Student: The target is a Streptomyces protein containing a barstar (barnase inhibitor) domain.

Target sequence: MLSLCSRHHEPVGIDVELHSARPARNWRKSRATLLQSSYGHGDALADAIGSLQLLGVPGRLTAVDLYGDALMNEQVAAVALGEIPALRQRCTDDRQLAALDDLARLLEQCASTPGSYLWFQGD

Starting minibinder: SAEERYKRFRRQYRGRPPSPEEAKAFLRKNFSPGDPAAEVAVERLIGRYPQHREVLERFYREVLRQ

Folding the sequences together gives this model.
């Protein structure tokens, strides 16, 4: 046995934040617009999105870069919210379902809040 | 950057949550007292490790905010 079996790739984590306006790029400035967040599900959310990306599933949520940052405005968030039911059907465990439900809550808030953004912060 | 160090901290503790002392050590190492970014980092740590909320809120108030 060599390195192939001793360690697999660590799952990545995604933090999600809802902002009242386009967030600044650094933590000190972006704090002023922060409305809500989802920090407790990032590993499960990244696992769910990554699995769908490997399967080639198209969509706004599957287009999120797990290793970078992405922003969605309220209109894109509304489209992404519509994708949630299909993604939930593909989830493998309760942690992923809880992550998608928390994300759906933020997508709903973003979609109903003109000028708002969801900020996905990957590893 | 502090954000990159936080992402590395998350990866280090993915399988086992940090102790309150390990979380405080991360904050102490990466933020000077009075740094506005410390509040964001504390909120993120509390979100990811809610069992440490009271300890981290107290540490922020007593050490990092001032």
């Amino acid at each position: 046995m060599l390195s192939l079996c001793s360690r697999h790739h660590e799952p990545v984590g995604i933090d999600v934040e809802l902002h009242s306006a386009r967030p600044a790029r650094n933590w000190r400035k972006s704090r002023a617009t922060l409305l809500q967040s989802s920090y407790g599900h990032g590993d499960a959310l990244a696992d769910a999105i990554g699995s769908l990306q490997l399967l080639g599933v198209p969509g706004r949520l599957t287009a999120v870069d797990l290793y970078g940052d992405a922003l969605m405005n309220e209109q894109v968030a509304a489209v992404a919210l519509g994708e949630i039911p299909a993604l939930r059907q593909r989830c493998t465990d309760d942690r992923q379902l809880a992550a998608l439900d928390d994300l759906a809550r933020l997508l709903e808030q973003c979609a109903s809040t003109p000028g708002s953004y969801l900020w996905f912060q990957g590893d | 950057s502090a954000e990159e160090r936080y992402k590395r901290f998350r990866r280090q503790y993915r399988g086992r949550p940090p102790s309150p002392e390990e979380a405080k050590a991360f904050l102490r190492k990466n933020f000077s007292p009075g740094d506005p970014a410390a509040e964001v980092a504390v909120e993120r740590l509390i979100g990811r490790y809610p069992q440490h909320r009271e300890v981290l809120e107290r540490f922020y108030r007593e050490v990092l905010r001032q």

Every structure and effect on binding discussed here comes from computation, not experiment.

The binder's Y6, in helix 1, rests against the target's W27. Is Y6W beneficial, detrimental or neutral?

Tutor: Detrimental, by prediction. The variant has no reliable bound position, perhaps because the larger ring fits poorly beside W27.

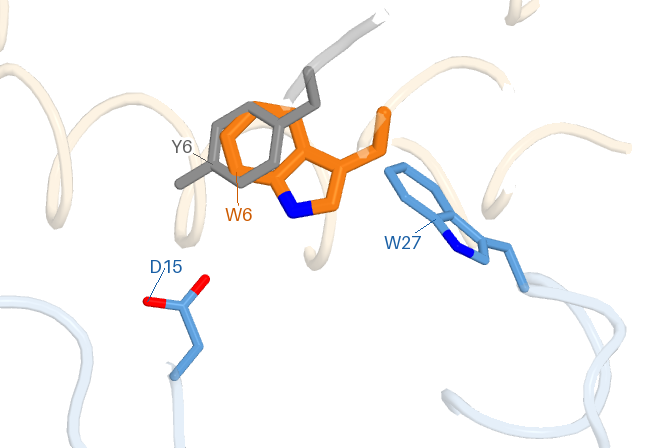
Y6W near target D15 and W27, with the old side chain gray, the new one orange and target residues blue. Throughout, dashed lines are the polar contacts of just the one model drawn; some don't hold up in repeat predictions, and the text doesn't count them.

Student: Binder F26, in helix 2, has no lasting target contact. Would F26Y be a step backward?

Tutor: More like standing still, in the model. Tyrosine makes no lasting contact either, so its hydroxyl probably adds little. The starting design remains the incumbent, our best so far.

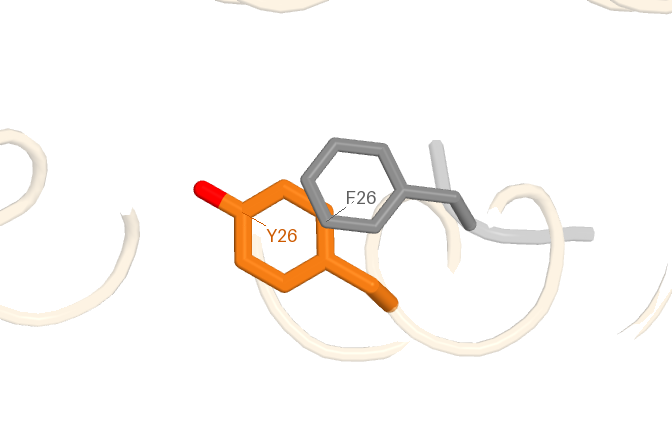
F26Y, with no target residue close enough to draw.

Student: Binder K7 hydrogen-bonds to the target's G122 backbone. R44, in helix 3, forms a salt bridge with target E17, contacts W27 and Y39, and hydrogen-bonds to Q121. Does K7Y with R44S enhance affinity?

Tutor: No, predicted affinity is diminished, and no convincing complex forms. Removing two positive charges facing an acidic surface may be responsible.

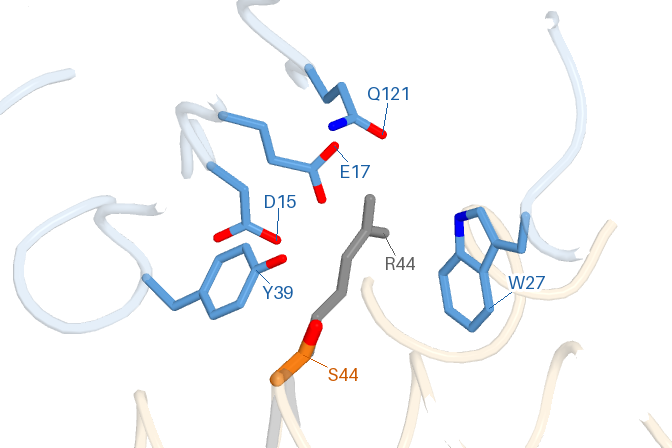
R44S, overlaid on the earlier pose, near target E17, W27, Y39 and Q121.

Student: Binder E43, in helix 3, grazes target L34 and Y39. What's the effect of E43D?

Tutor: Neutral, as computed. The shorter acid still grazes Y39, while binder A37 loses contact with target W27. Keeping the charge at a marginal contact probably changes little. The incumbent stays.

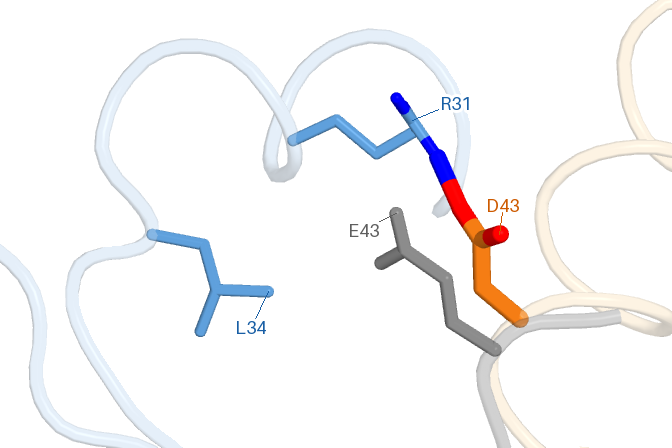
E43D near target R31 and L34.

Student: Binder Y6 and K7 contact target W27 and G122, and loop residue D35 pairs with target R28. Would Y6D, K7S and D35E together be a gain or a loss?

Tutor: A predicted loss, with no dependable placement. Giving up both ring packing and lysine's reach is a plausible cause, though no edit is isolated.

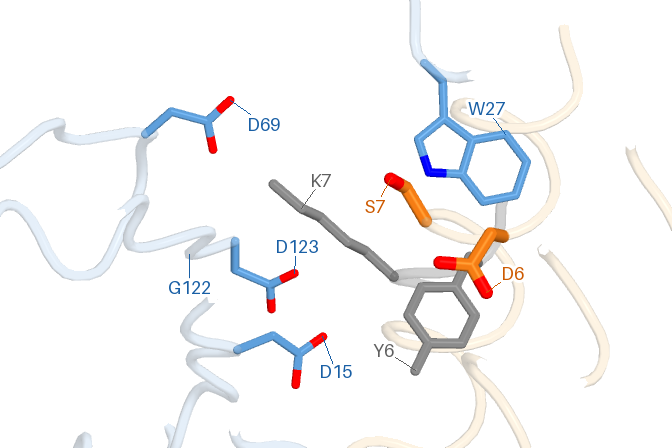
Y6D and K7S near target W27, D69 and G122.

Student: In helix 3, binder A37 touches target W27 and R28, V40 touches W27 and R31, and R44 pairs with E17. Does binding survive A37S, V40L and R44K intact?

Tutor: Yes, and predicted binding improves greatly, making this the incumbent. S37 touches W27, and L40 keeps valine's partners. K44 retains arginine's contacts and adds a salt bridge to target D15. Binder R11 and E43 also gain salt bridges, to target D123 and R31. Lysine's compact charged tip may fit better between D15 and E17, but the three edits share the credit.

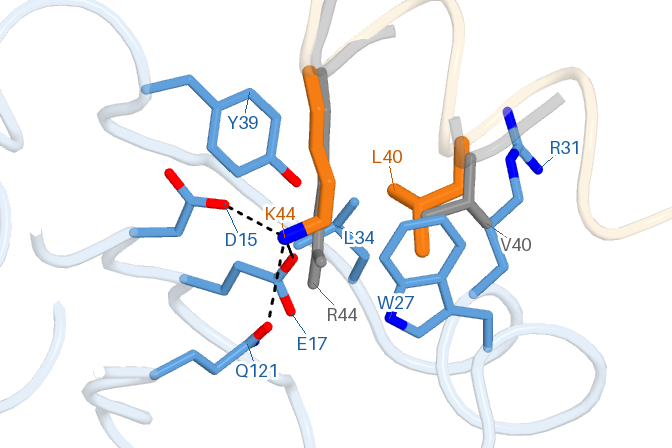
R44K and V40L near target D15, E17, W27 and R31.

Student: Binder K44 now bridges those two acids, and nearby G47 skims target Y39 and G40. Which label fits K44Y with G47A: beneficial, detrimental or neutral?

Tutor: Strongly detrimental, the model says, and it finds no trustworthy arrangement. Tyrosine cannot replace the salt bridges, and alanine may crowd a close approach.

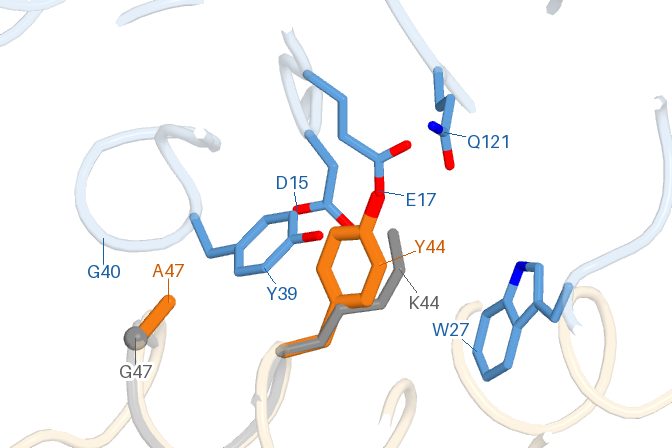
K44Y and G47A, overlaid on the earlier pose, near target D15, E17, Y39 and G40.

Student: Binder S37 touches target W27, E43 pairs with R31, and K44 with D15 and E17. Would S37A, E43Q and K44R be a step backward?

Tutor: Yes, predicted binding worsens sharply. A37 still touches W27, but Q43 loses the salt bridge, and R44 keeps E17 while losing D15 and Q121. Those polar losses probably matter. Binder L40 is still present, so it seems insufficient by itself to sustain the earlier gain.

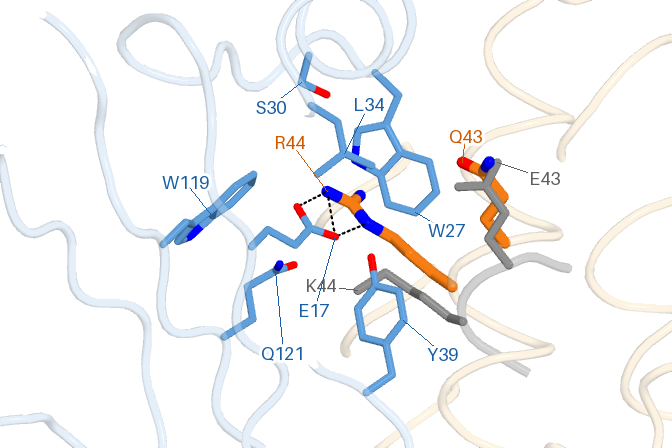
K44R and E43Q near target E17, W27, Y39 and Q121.

Student: Binder L40 lies against target W27 and R31, while E43 and K44 make their salt bridges. Does the variant with L40F, E43K and K44Q show enhanced affinity?

Tutor: No, computed affinity is greatly diminished, with no credible docking. Possibly glutamine leaves the target's acids unpaired, K43 repels R31, or phenylalanine is too bulky.

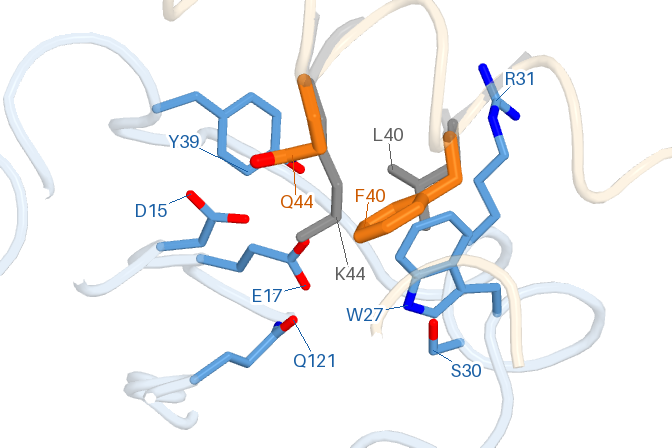
K44Q and L40F, overlaid on the earlier pose, near target D15, E17, W27 and R31.

Student: Back to binder Y6, against target W27. What does Y6L do to binding?

Tutor: Negative, by prediction. Leucine still touches W27, but contacts shift: binder R10 replaces R11 in pairing with target D123, and E43 loses R31. Since tryptophan also falls short, tyrosine's size and shape may suit this spot.

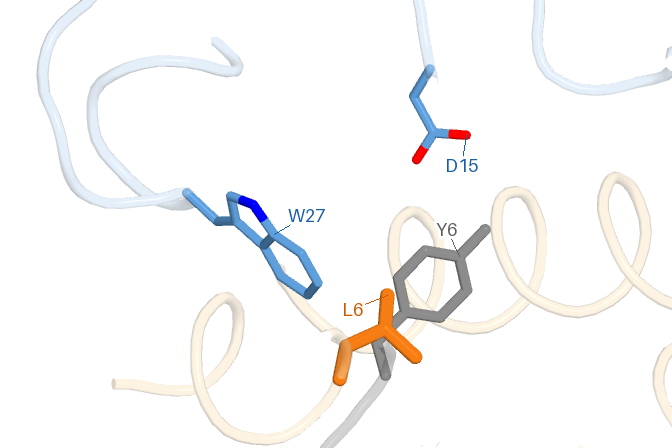
Y6L near target D15 and W27.

Student: Binder E3, in helix 1, touches target W27 and sits near the similarly charged D69. Is E3W a gain or a loss?

Tutor: A predicted gain, and it joins the incumbent. W3 nestles against target R25, W27, D69 and W119. The likely benefit is a broad packing surface combined with relief from charge repulsion.

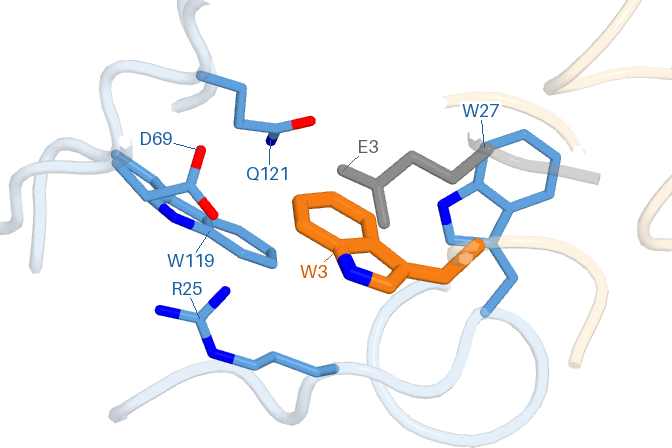
E3W near target R25, W27, D69 and W119.

Student: Binder S37 touches target W27, and L40 now touches W27 and Y39. Does binding come through S37N and L40M intact?

Tutor: No, it is expected to weaken. N37 adds a hydrogen bond to the target's R28 backbone, and M40 trades Y39 for R31. Binder K7 and R10 lose salt bridges to target D69 and D123, which may outweigh the new contacts.

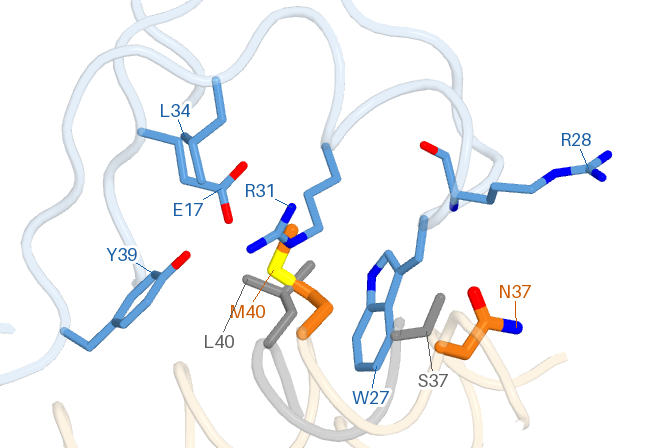
L40M and S37N near target W27, R28, R31 and Y39.

Student: Binder A2 and A41 touch target W27. R10, in helix 1, bonds to the target's G13 backbone and pairs with D15 and D123. Are A2Q, R10W and A41G together beneficial, detrimental or neutral?

Tutor: Highly detrimental, as modelled. Q2 keeps its contact, but W10 merely brushes D123, and G41 hardly reaches W27. Losing arginine's polar network is a likely cause, though losing alanine's methyl group could also hurt packing and the helix.

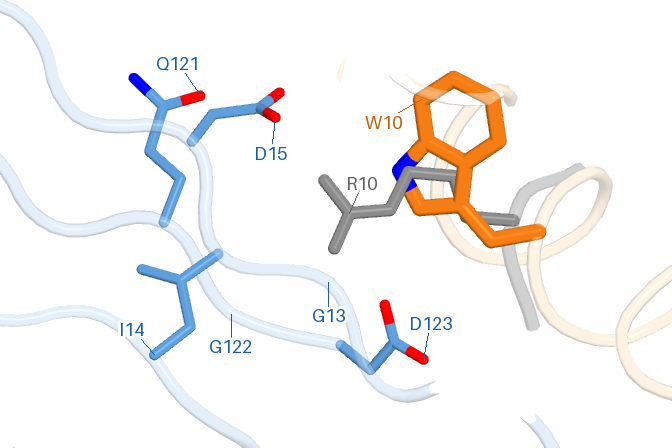
R10W near target G13, D15 and D123.

Student: Binder W3 meets target R25, W27, D69 and W119, loop residue P36 contacts R31, and G47 skims Y39 and G40. Would W3E, P36W and G47L set the binder back?

Tutor: Yes, far back in predicted binding, with no clear bound arrangement. W3E reverses a favorable edit, and the two bulkier residues may add crowding.

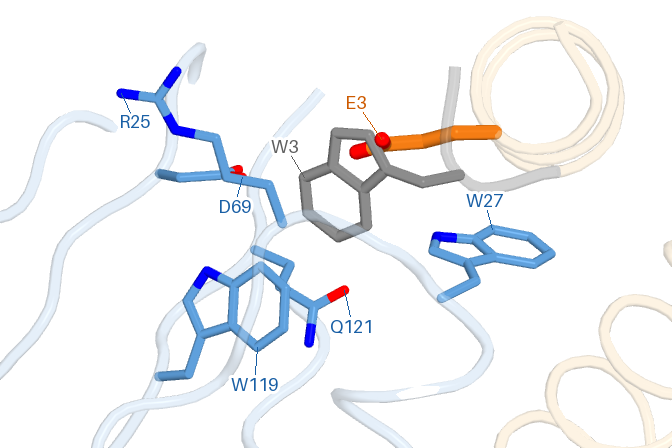
W3E near target R25, W27, D69 and W119.

Student: Binder S32 sits in a loop without persistent target contact. Does S32R enhance affinity over the incumbent?

Tutor: No, modelled affinity is diminished. R32 finds no stable partner either. Binder W3 loses target R25 and W119, and K7 loses its bridge to D69, although contacts with target V12 appear. Why this edit shifts them is unclear.

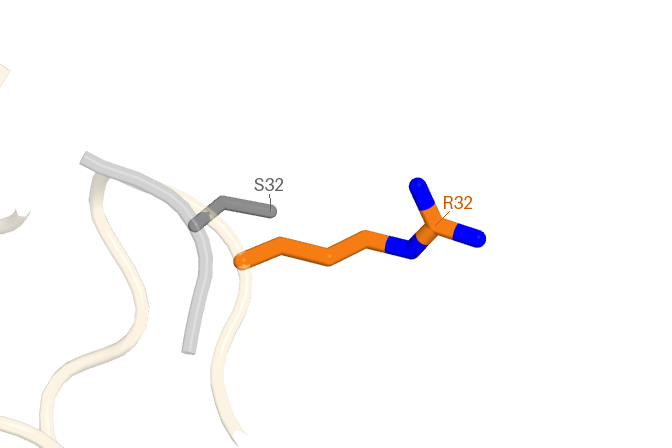
S32R, with no target residue within drawing range.

Student: Binder G15, also in a loop, brushes target P11. What's the verdict on G15R?

Tutor: Negative, in the prediction. R15 holds no consistent contact. Amid other shifts, binder W3 loses target R25, and R10 its bridge to D123. Glycine may permit a loop shape that arginine disfavors.

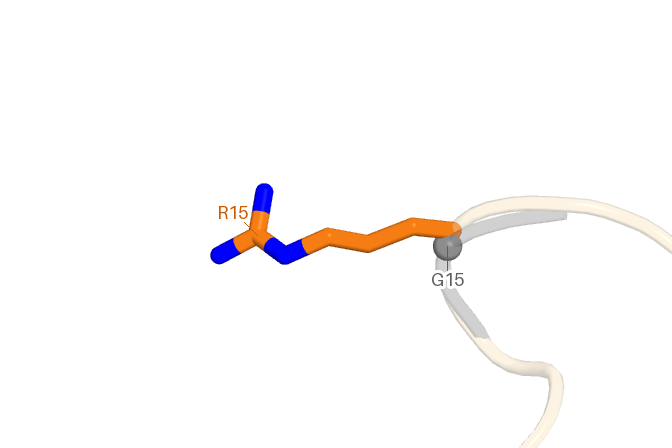
G15R, with the old binder overlaid on the new pose and no target residue close enough to draw.

Student: Binder E39 and I46, in helix 3, have no sustained target contact in the incumbent. Would E39W with I46V be a gain or a loss?

Tutor: A computed gain, so both enter the incumbent. Neither new residue engages the target consistently, and the contacts do not explain the improvement.

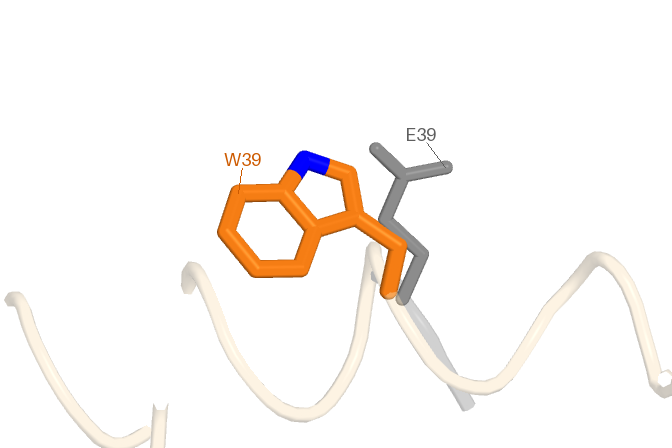
E39W, with no target residue near enough to show.

Student: Binder P36 rests on target R31, S37 now only grazes W27, R28 and R31, and L40 lies against W27 and Y39. Does binding survive P36V, S37E and L40R intact?

Tutor: No, predicted binding weakens. E37 and R40 gain salt bridges to target R31 and E17, and R40 adds hydrogen bonds. However, V36 scarcely reaches R31, binder W3 loses its bond to target Q121, and binder R48 its bridge to target D43. Burying new charges may cost more than their pairing returns.

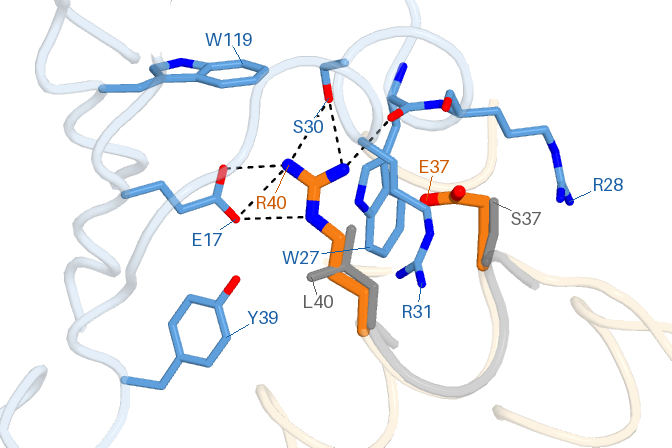
L40R and S37E near target E17, W27, R28, S30 and R31.

Student: Which design is best overall?

Tutor: The incumbent carrying E3W, A37S, E39W, V40L, R44K and I46V. It is predicted to bind far better than the start, with a confidently modelled interface.

Final sequence: SAWERYKRFRRQYRGRPPSPEEAKAFLRKNFSPGDPSAWLAVEKLVGRYPQHREVLERFYREVLRQ

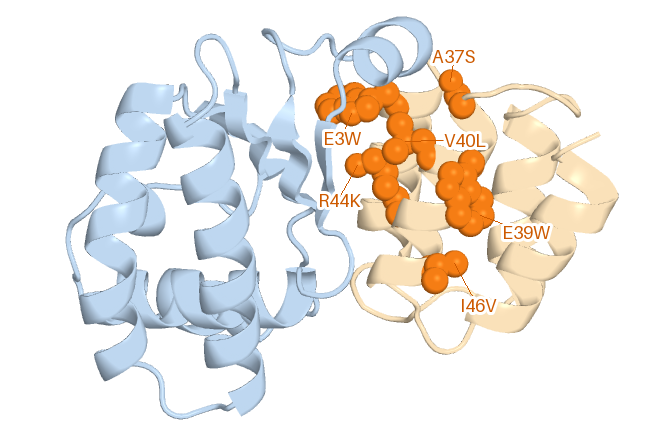
The final complex, with the target pale blue, the binder pale orange and side chains that differ from the start as orange spheres.

Student: What does this target want from a binder?

Tutor: The predictions favor nonpolar packing around the target's W27. The binder supplies aromatic rings from W3, Y6 and F31, small side chains from A2 and A41, and a medium aliphatic one from L40. Single edits support tryptophan over glutamate at position 3, and tyrosine over tryptophan or leucine at 6.

They also favor positive side chains facing the target's acids: binder K44 with D15 and E17, R10 with D15 and D123, K7 with D69, R14 with D123, and R48 with D43 and D123. Lysine looks best at 44, though that evidence comes from combined edits.

They disfavor an acid beside target D69 and variants that strip the charge from binder position 7, 10 or 44. Combinations that replace binder L40 or enlarge G47 also fare poorly, as does arginine at loop position 15 or 32. An added salt bridge or hydrogen bond does not guarantee better predicted binding, so weigh each against the contacts lost elsewhere.